The target is a TfoX C-terminal domain-containing protein, possibly just one domain of it: MGELSTLPNIGKTVEQQLNQVGIETIEQLTDIGSRGAWSRIKSIDHSACINRLYALEGAIEGIRWHNLSEEVKEELKDFYNTFK

The starting design is a minibinder of 94 residues: SARLEGLTLAQIRELLEDVPKRPDVGTEELFHQLSKARGPEGQAEYEAFFKGAEQPGYEEAMAARIKRILREAFPAQRAEVEAIAAELDDIINR

In silico complex, binder last:
């Protein structure tokens, strides 16, 4: 288990996917952001959906995704809905 | 279909090993892998779960769905499935 698995919401499987798409450190994840990281994962795993996007944002913010503000969740949902 | 494409009880046991350490992450990942292995119908149910009004208490609802999936997928391995179900109940009720 690497650096990313120390974050909230991120376990072994999600860290492996992030590594597969070139994200290995907390700094890289933070720089790319939840939307960018999710888009990369979606390209290699079409089963990725809204809860993974929330998980990535929560990880960057250092909180469980259920504790994301309603404003943040709405913004992420709007982003998610622009994809097919 | 109730079949779990490409997922064995041994692999499910591996996913379960992480659940006590990080119950929120582990349960969600187990549910995702089971749903994915059920194909398009399972993926649709997974997505609908997170759009539903099952919060708070979603972990308990998730565990119930996990147990039903396992019982349907592995009817001949009842003892092992029930052992897994009991472990999930233990973790959730702590």
């Amino acid at each position: 288990m690497g650096e990313l698995s120390t974050l909230p919401n991120i376990g072994k499987t999600v860290e492996q996917q992030l590594n597969q798409v070139g994200i290995e450190t907390i700094e890289q994840l933070t720089d790319i952001g939840s939307r960018g990281a999710w888009s990369r994962i979606k390209s290699i795993d079409h089963s990725a959906c809204i809860n993974r996007l929330y998980a990535l944002e929560g990880a960057i913010e250092g909180i469980r995704w259920h504790n994301l503000s309603e404003e943040v969740k709405e913004e992420l949902k709007d982003f998610y809905n622009t994809f097919k | 279909s109730a079949r779990l494409e490409g997922l064995t009880l041994a692999q499910i046991r591996e996913l379960l090993e992480d659940v006590p350490k990080r119950p929120d992450v582990g349960t969600e990942e187990l549910f995702h892998q089971l749903s994915k292995a059920r194909g398009p119908e399972g993926q649709a149910e997974y997505e609908a779960f997170f759009k539903g009004a099952e919060q708070p208490g979603y972990e308990e609802a998730m565990a119930a769905r996990i147990k039903r999936i396992l019982r349907e997928a592995f009817p001949a391995q009842r003892a092992e499935v029930e052992a897994i179900a009991a472990e999930l109940d233990d973790i959730i009720n702590r």

The site includes the target's loop from L7 to G11, another from D45 to C49, the helical residues just beyond each, and a patch formed by R64, W65 and H66. The binder meets these mainly with its second and third helices, along with R22 in a loop and Y58 in the fourth helix. None of these binders has been made or tested; every structure and binding effect is a prediction.

## R22N

Is the binder weaker or stronger with R22N? Far weaker, by prediction. The binder's R22 hydrogen-bonds to the backbone of target S5, L7 and I10, and with asparagine there is no reliable bound structure. The shorter side chain probably cannot span those backbone groups. We keep R22.

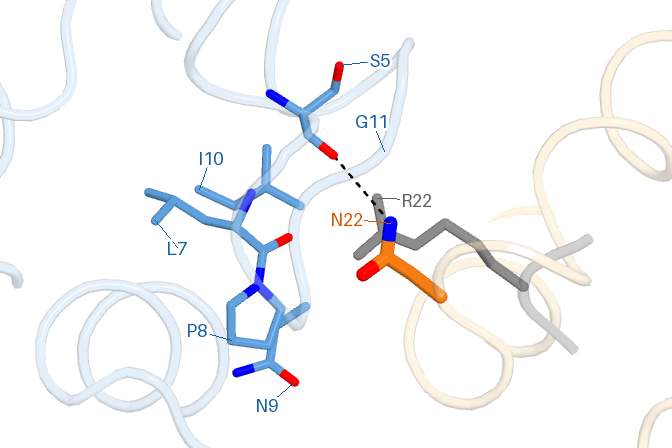
R22N beside target S5, L7 and I10, with the old side chain gray, the new one orange and target residues blue. Dashes in these pictures mark polar contacts in a single prediction; the text goes by what most predictions agree on, which may be fewer bonds.

## E47Q and F50D

Suppose we swap in E47Q and F50D: is that an upgrade? No, a large predicted downgrade. In the binder's third helix, E47 rests against target C49, and F50 against target N51 and W65. The mutant cannot be placed with confidence. Burying a charge where a ring sat may be costly, but this design cannot separate the two mutations.

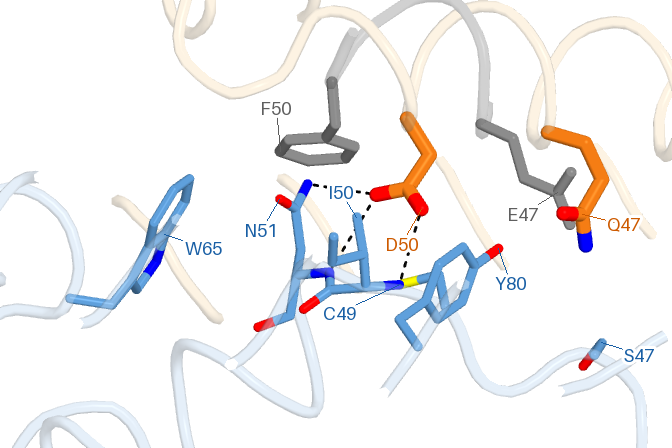
E47Q and F50D with target C49, N51 and W65.

## Y58T

How would Y58T change the interaction? It is expected to weaken it greatly. The binder's Y58 hydrogen-bonds to target R64 and H66 and lies against H66. Threonine also has a hydroxyl, but presumably holds it too close to the helix to reach them, and no convincing complex emerges.

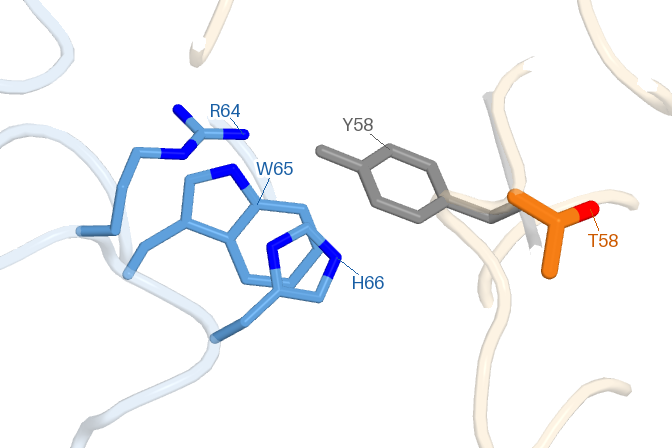
Y58T laid onto the earlier pose, near target R64, W65 and H66.

## R22I and E29D

Do R22I and E29D make the binder bind better? No, predicted binding is much worse, with no dependable pose. Isoleucine cannot supply arginine's side-chain hydrogen bonds. Aspartate shortens E29, a second-helix residue that contacts target T13 and forms a salt bridge with target R52. Either loss could be responsible.

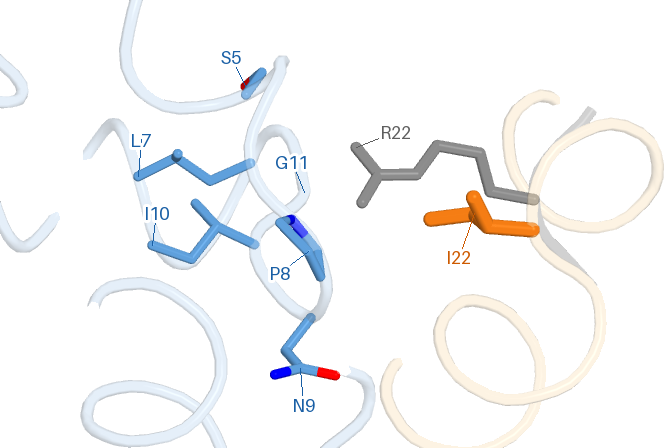
R22I laid onto the earlier pose, near target S5, L7 and I10.

## R22D and Y58F

Where does a design with R22D and Y58F stand against the best design so far? Far behind in the prediction, and its placement is uncertain. Aspartate brings a negative charge toward target backbone that likely prefers hydrogen-bond donors, while phenylalanine removes the hydroxyl near target R64 and H66. We cannot divide the cost between them.

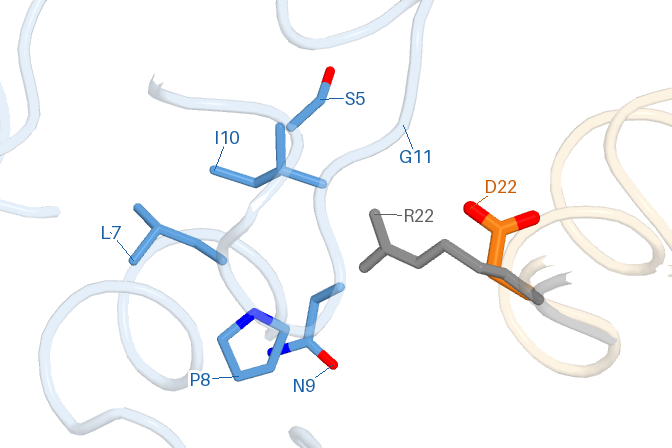
R22D overlaid on the earlier pose, beside target S5, L7 and I10.

## E28K and F50Y

Up, down or flat: where does binding go with E28K and F50Y? Sharply down, as computed, with no trustworthy complex. The binder's E28, in the second helix, pairs with target R64 and hydrogen-bonds to target W65. Lysine may repel R64, though the added hydroxyl at binder position 50 could also hurt. The starting design remains the best design so far.

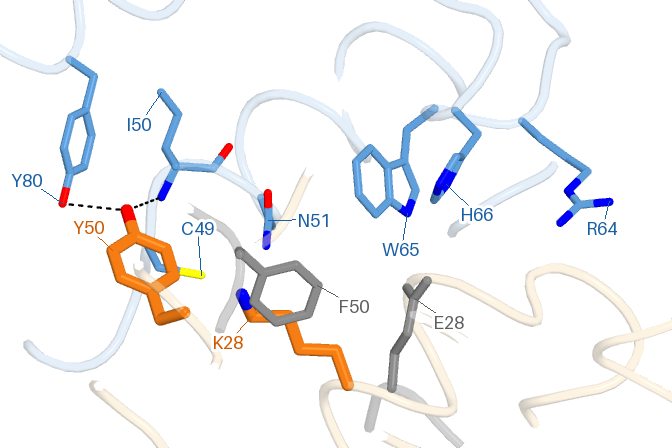
E28K and F50Y among target N51, R64 and W65.

## K36V

Does K36V leave the binder weaker or stronger? Neither: predicted binding is about the same. At this second-helix position, valine gives up lysine's salt bridge to target D45 but still touches target S47. Elsewhere, some contacts with target S47 and N51 disappear, while binder D18 meets target K12 and binder E54 meets target H66. These shifts may offset one another. K36 stays.

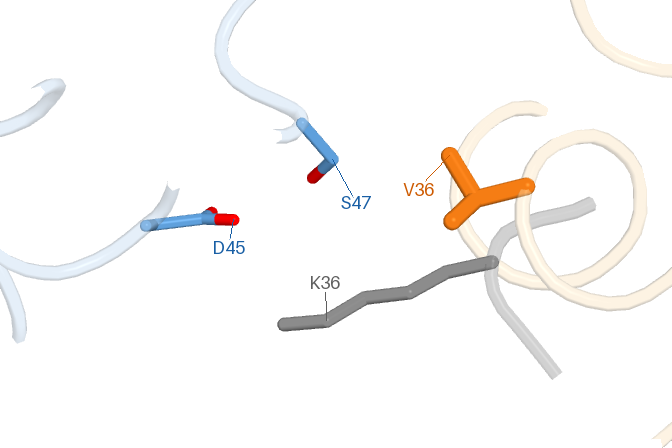
K36V next to target D45 and S47.

## Y46L

If we put in Y46L, would that be an upgrade? Yes, a predicted upgrade. Tyrosine at this third-helix position lies against target C49 and N51 and hydrogen-bonds to N51. Leucine keeps only the C49 contact, and binder E54 now reaches target K73. A smaller nonpolar side chain may let the helix settle more comfortably. We carry Y46L forward.

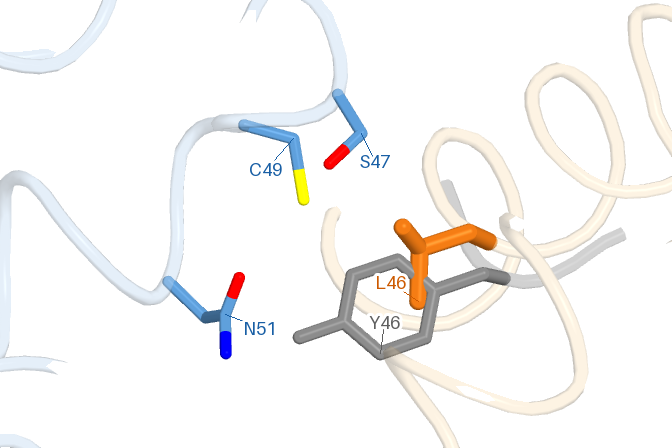
Y46L with target S47, C49 and N51.

## E29Q

What would E29Q do to the interaction? It would weaken it severely, according to the prediction. The binder's E29 touches target T13 and pairs with target R52. Glutamine has nearly the same shape, yet yields no reliable bound structure, which suggests that the negative charge is what matters.

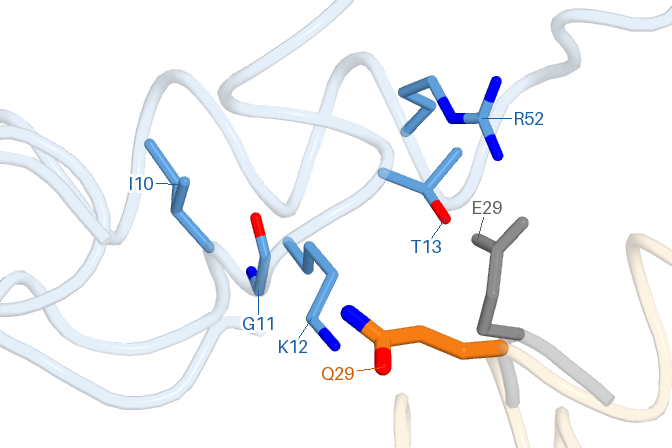
E29Q laid onto the earlier pose, near target T13 and R52.

## F50L

Does F50L improve binding? No, modelled binding is far worse. The binder's F50 lies against target N51 and W65, and the leucine design finds no clear seat on the target. Leucine is also nonpolar, so its shorter, branched shape may be the trouble.

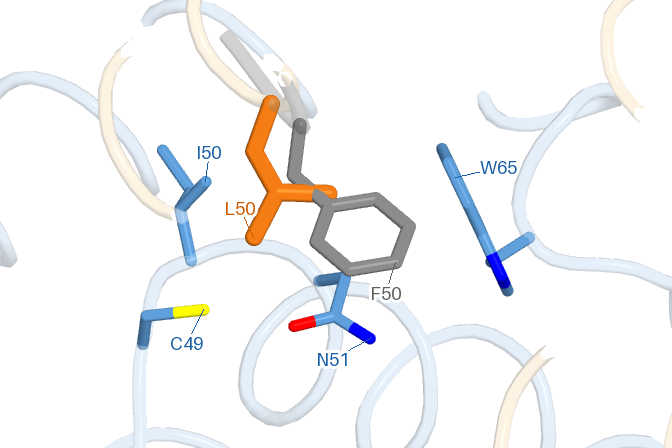
F50L overlaid on the earlier pose, with target N51 and W65.

## E47Y

Where does E47Y place the binder relative to the best design so far? Far behind in predicted binding. By now the binder's E47 both touches target C49 and hydrogen-bonds to target Y80. Tyrosine removes the charge and adds bulk; either might matter, and there is no dependable complex to inspect.

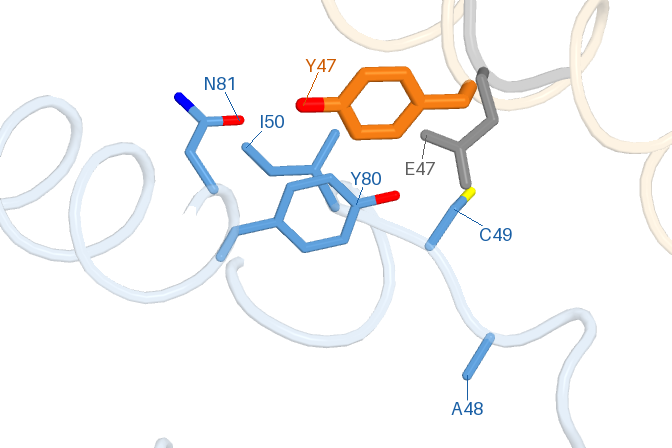
E47Y laid onto the earlier pose, near target C49 and Y80.

## E47Q

Is binding up, down or flat with E47Q alone? Steeply down in the prediction, again without a credible pose. Glutamine could in principle hydrogen-bond to target Y80, so the lost charge, shared with E47Y, is the likelier cause. The contacts show no salt bridge that would explain this. We also see why the earlier paired loss cannot be pinned on F50D.

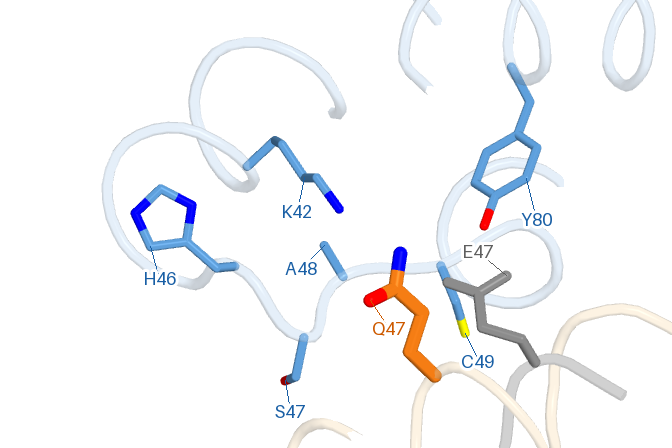
E47Q with target K42, C49 and Y80.

## K21E and K51E

Weaker or stronger, with K21E and K51E together? Stronger, as predicted. Binder position 21, in the first helix, has no lasting target contact before or after. In the third helix, K51 only grazes target I50, whereas E51 forms a salt bridge with target K84. Binder D18 also gains contact with target K12. Added negative charge plausibly suits these lysines, though neither mutation is tried alone. Both join Y46L in the best design so far.

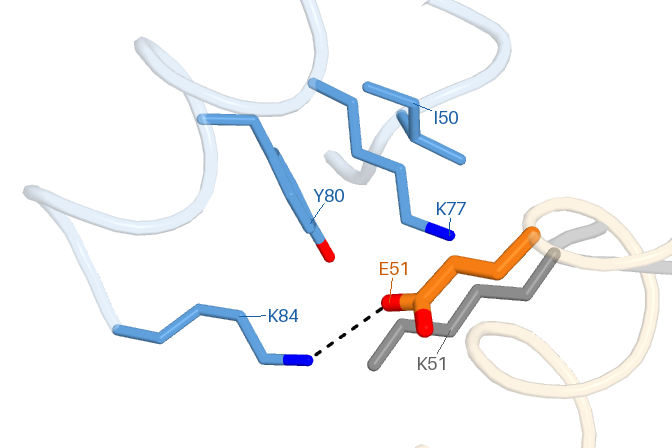
K51E with target I50, K77, Y80 and K84.

## F49L

Suppose we introduce F49L: is binding upgraded? No, the prediction is a downgrade. Neither side chain at this third-helix position makes steady contact with the target, so the contacts do not explain the loss. The ring may support the binder's own fold. We keep F49.

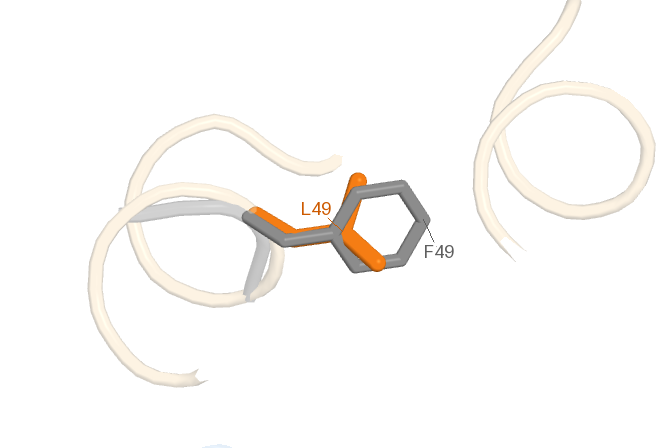
F49L, with no target residue close enough to be drawn.

## D24Q and F50S

How would D24Q and F50S alter the interaction? They are predicted to weaken it greatly. In the binder's second helix, Q24 still touches target R64 but loses the salt bridge. S50 hydrogen-bonds to target N51, replacing the ring's packing against N51 and W65. Binder Y58 stops packing against target H66, and new contacts, including a salt bridge from binder E59 to target R64, apparently do not compensate. Either mutation could dominate.

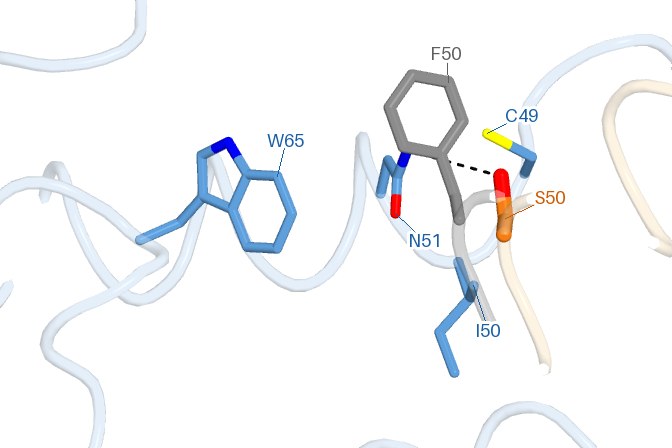
F50S beside target N51 and W65.

## F50M

Does the binder do better with F50M? No, predicted binding stays about the same. Methionine keeps the contact with target N51 and trades target W65 for C49. An aromatic ring thus seems dispensable: a long, flexible nonpolar chain may fit where branched leucine does not. With no gain, F50 stays.

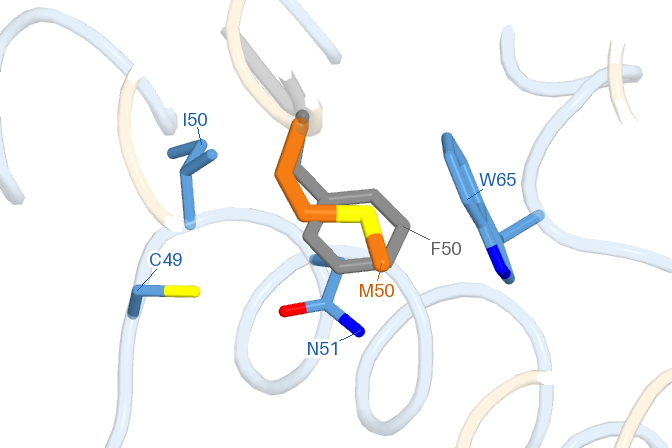
F50M with target C49, N51 and W65.

## V25T and E29W

Where do V25T and E29W leave us against the best design so far? Far behind, by prediction, with no well-defined complex. In the second helix, threonine adds polarity where V25 touches target N9, and tryptophan removes the acid paired with target R52. The result agrees with E29Q, although V25T may contribute.

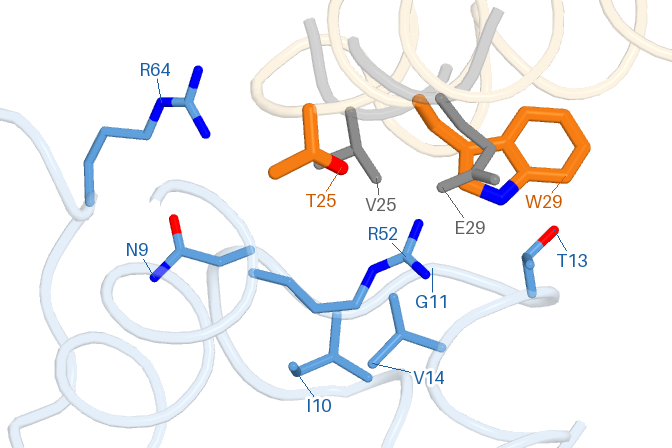
V25T and E29W laid onto the earlier pose, near target N9, T13 and R52.

## P20V

Up, down or flat for P20V? Up, in the prediction. Neither proline nor valine at this first-helix position holds a target contact, and binder Y58 even loses a contact with target W65, so the contacts do not account for the gain. Perhaps replacing proline relaxes the backbone leading to R22. We carry P20V forward.

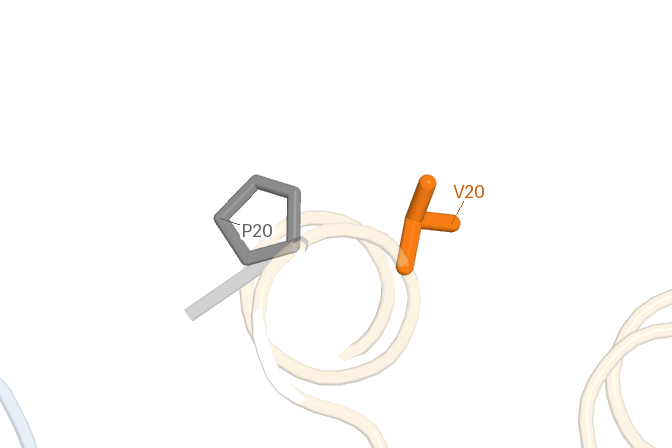
P20V, with no target residue near enough to be drawn.

## R22Q and F50E

Is the binder weaker or stronger with R22Q and F50E? Much weaker, as modelled. Q22 merely brushes target S5, I10 and G11, without arginine's hydrogen bonds. E50 lies against target C49 and N51, putting a charge where nonpolar side chains have served. Binder H32 and Q55 gain contacts, but E54 loses its salt bridge to target K73. Both mutations may contribute, and neither is kept.

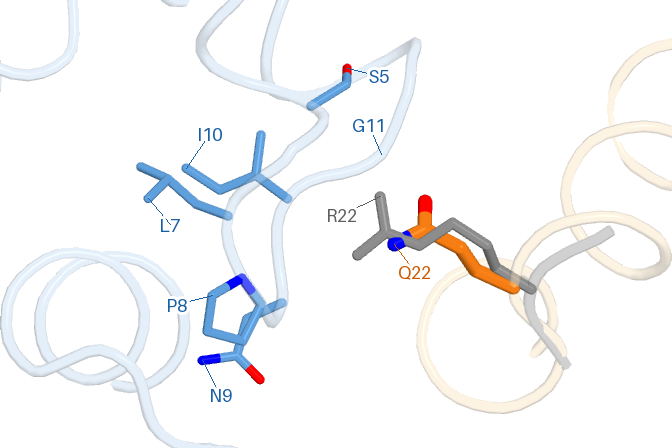
R22Q beside target S5, I10 and G11.

## What the target asks of a binder

The best design overall carries P20V, K21E, Y46L and K51E, has a confidently modelled interface, and is predicted to bind far better than the start: SARLEGLTLAQIRELLEDVVERPDVGTEELFHQLSKARGPEGQAELEAFFEGAEQPGYEEAMAARIKRILREAFPAQRAEVEAIAAELDDIINR

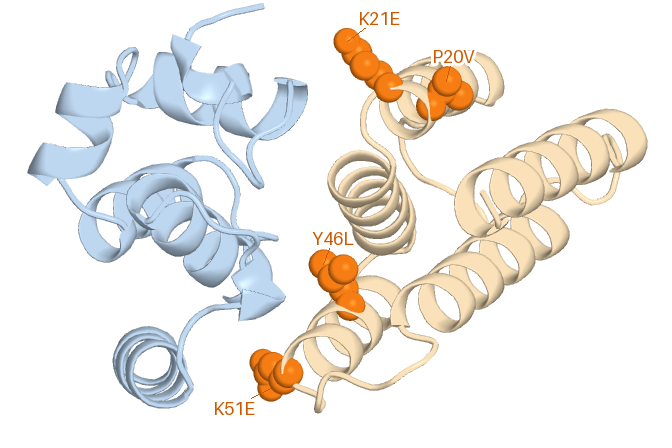
The final complex, with the target pale blue, the binder pale orange and the side chains that differ from the start as orange spheres.

The predictions favor arginine at binder position 22, donating hydrogen bonds to the backbone of target S5, L7 and I10. They favor an acidic second helix facing the target's arginines: E29 for R52, and probably D24 and E28 for R64, though those two are changed only alongside other mutations. Binder Y58 is preferred to threonine beside target H66. Binder H32 and Q43 hydrogen-bond to target S47, but their importance is untested.

In the third helix, the predictions favor leucine over tyrosine at 46, glutamate at 47, and phenylalanine or methionine at 50. The case for E47 comes from earlier designs, since in the final one it is E51 that bonds to target Y80. Glutamates at 21 and 51 help as a pair, and V20 and F49 are favored without any steady target contact. The salt bridge from binder K36 appears optional.

What should we avoid? The predictions argue against shortening R22 or Y58, neutralizing E29 or E47, and placing leucine, or probably a small polar or charged residue, at 50. Even a mutation as mild as glutamate to glutamine can undo the modelled complex.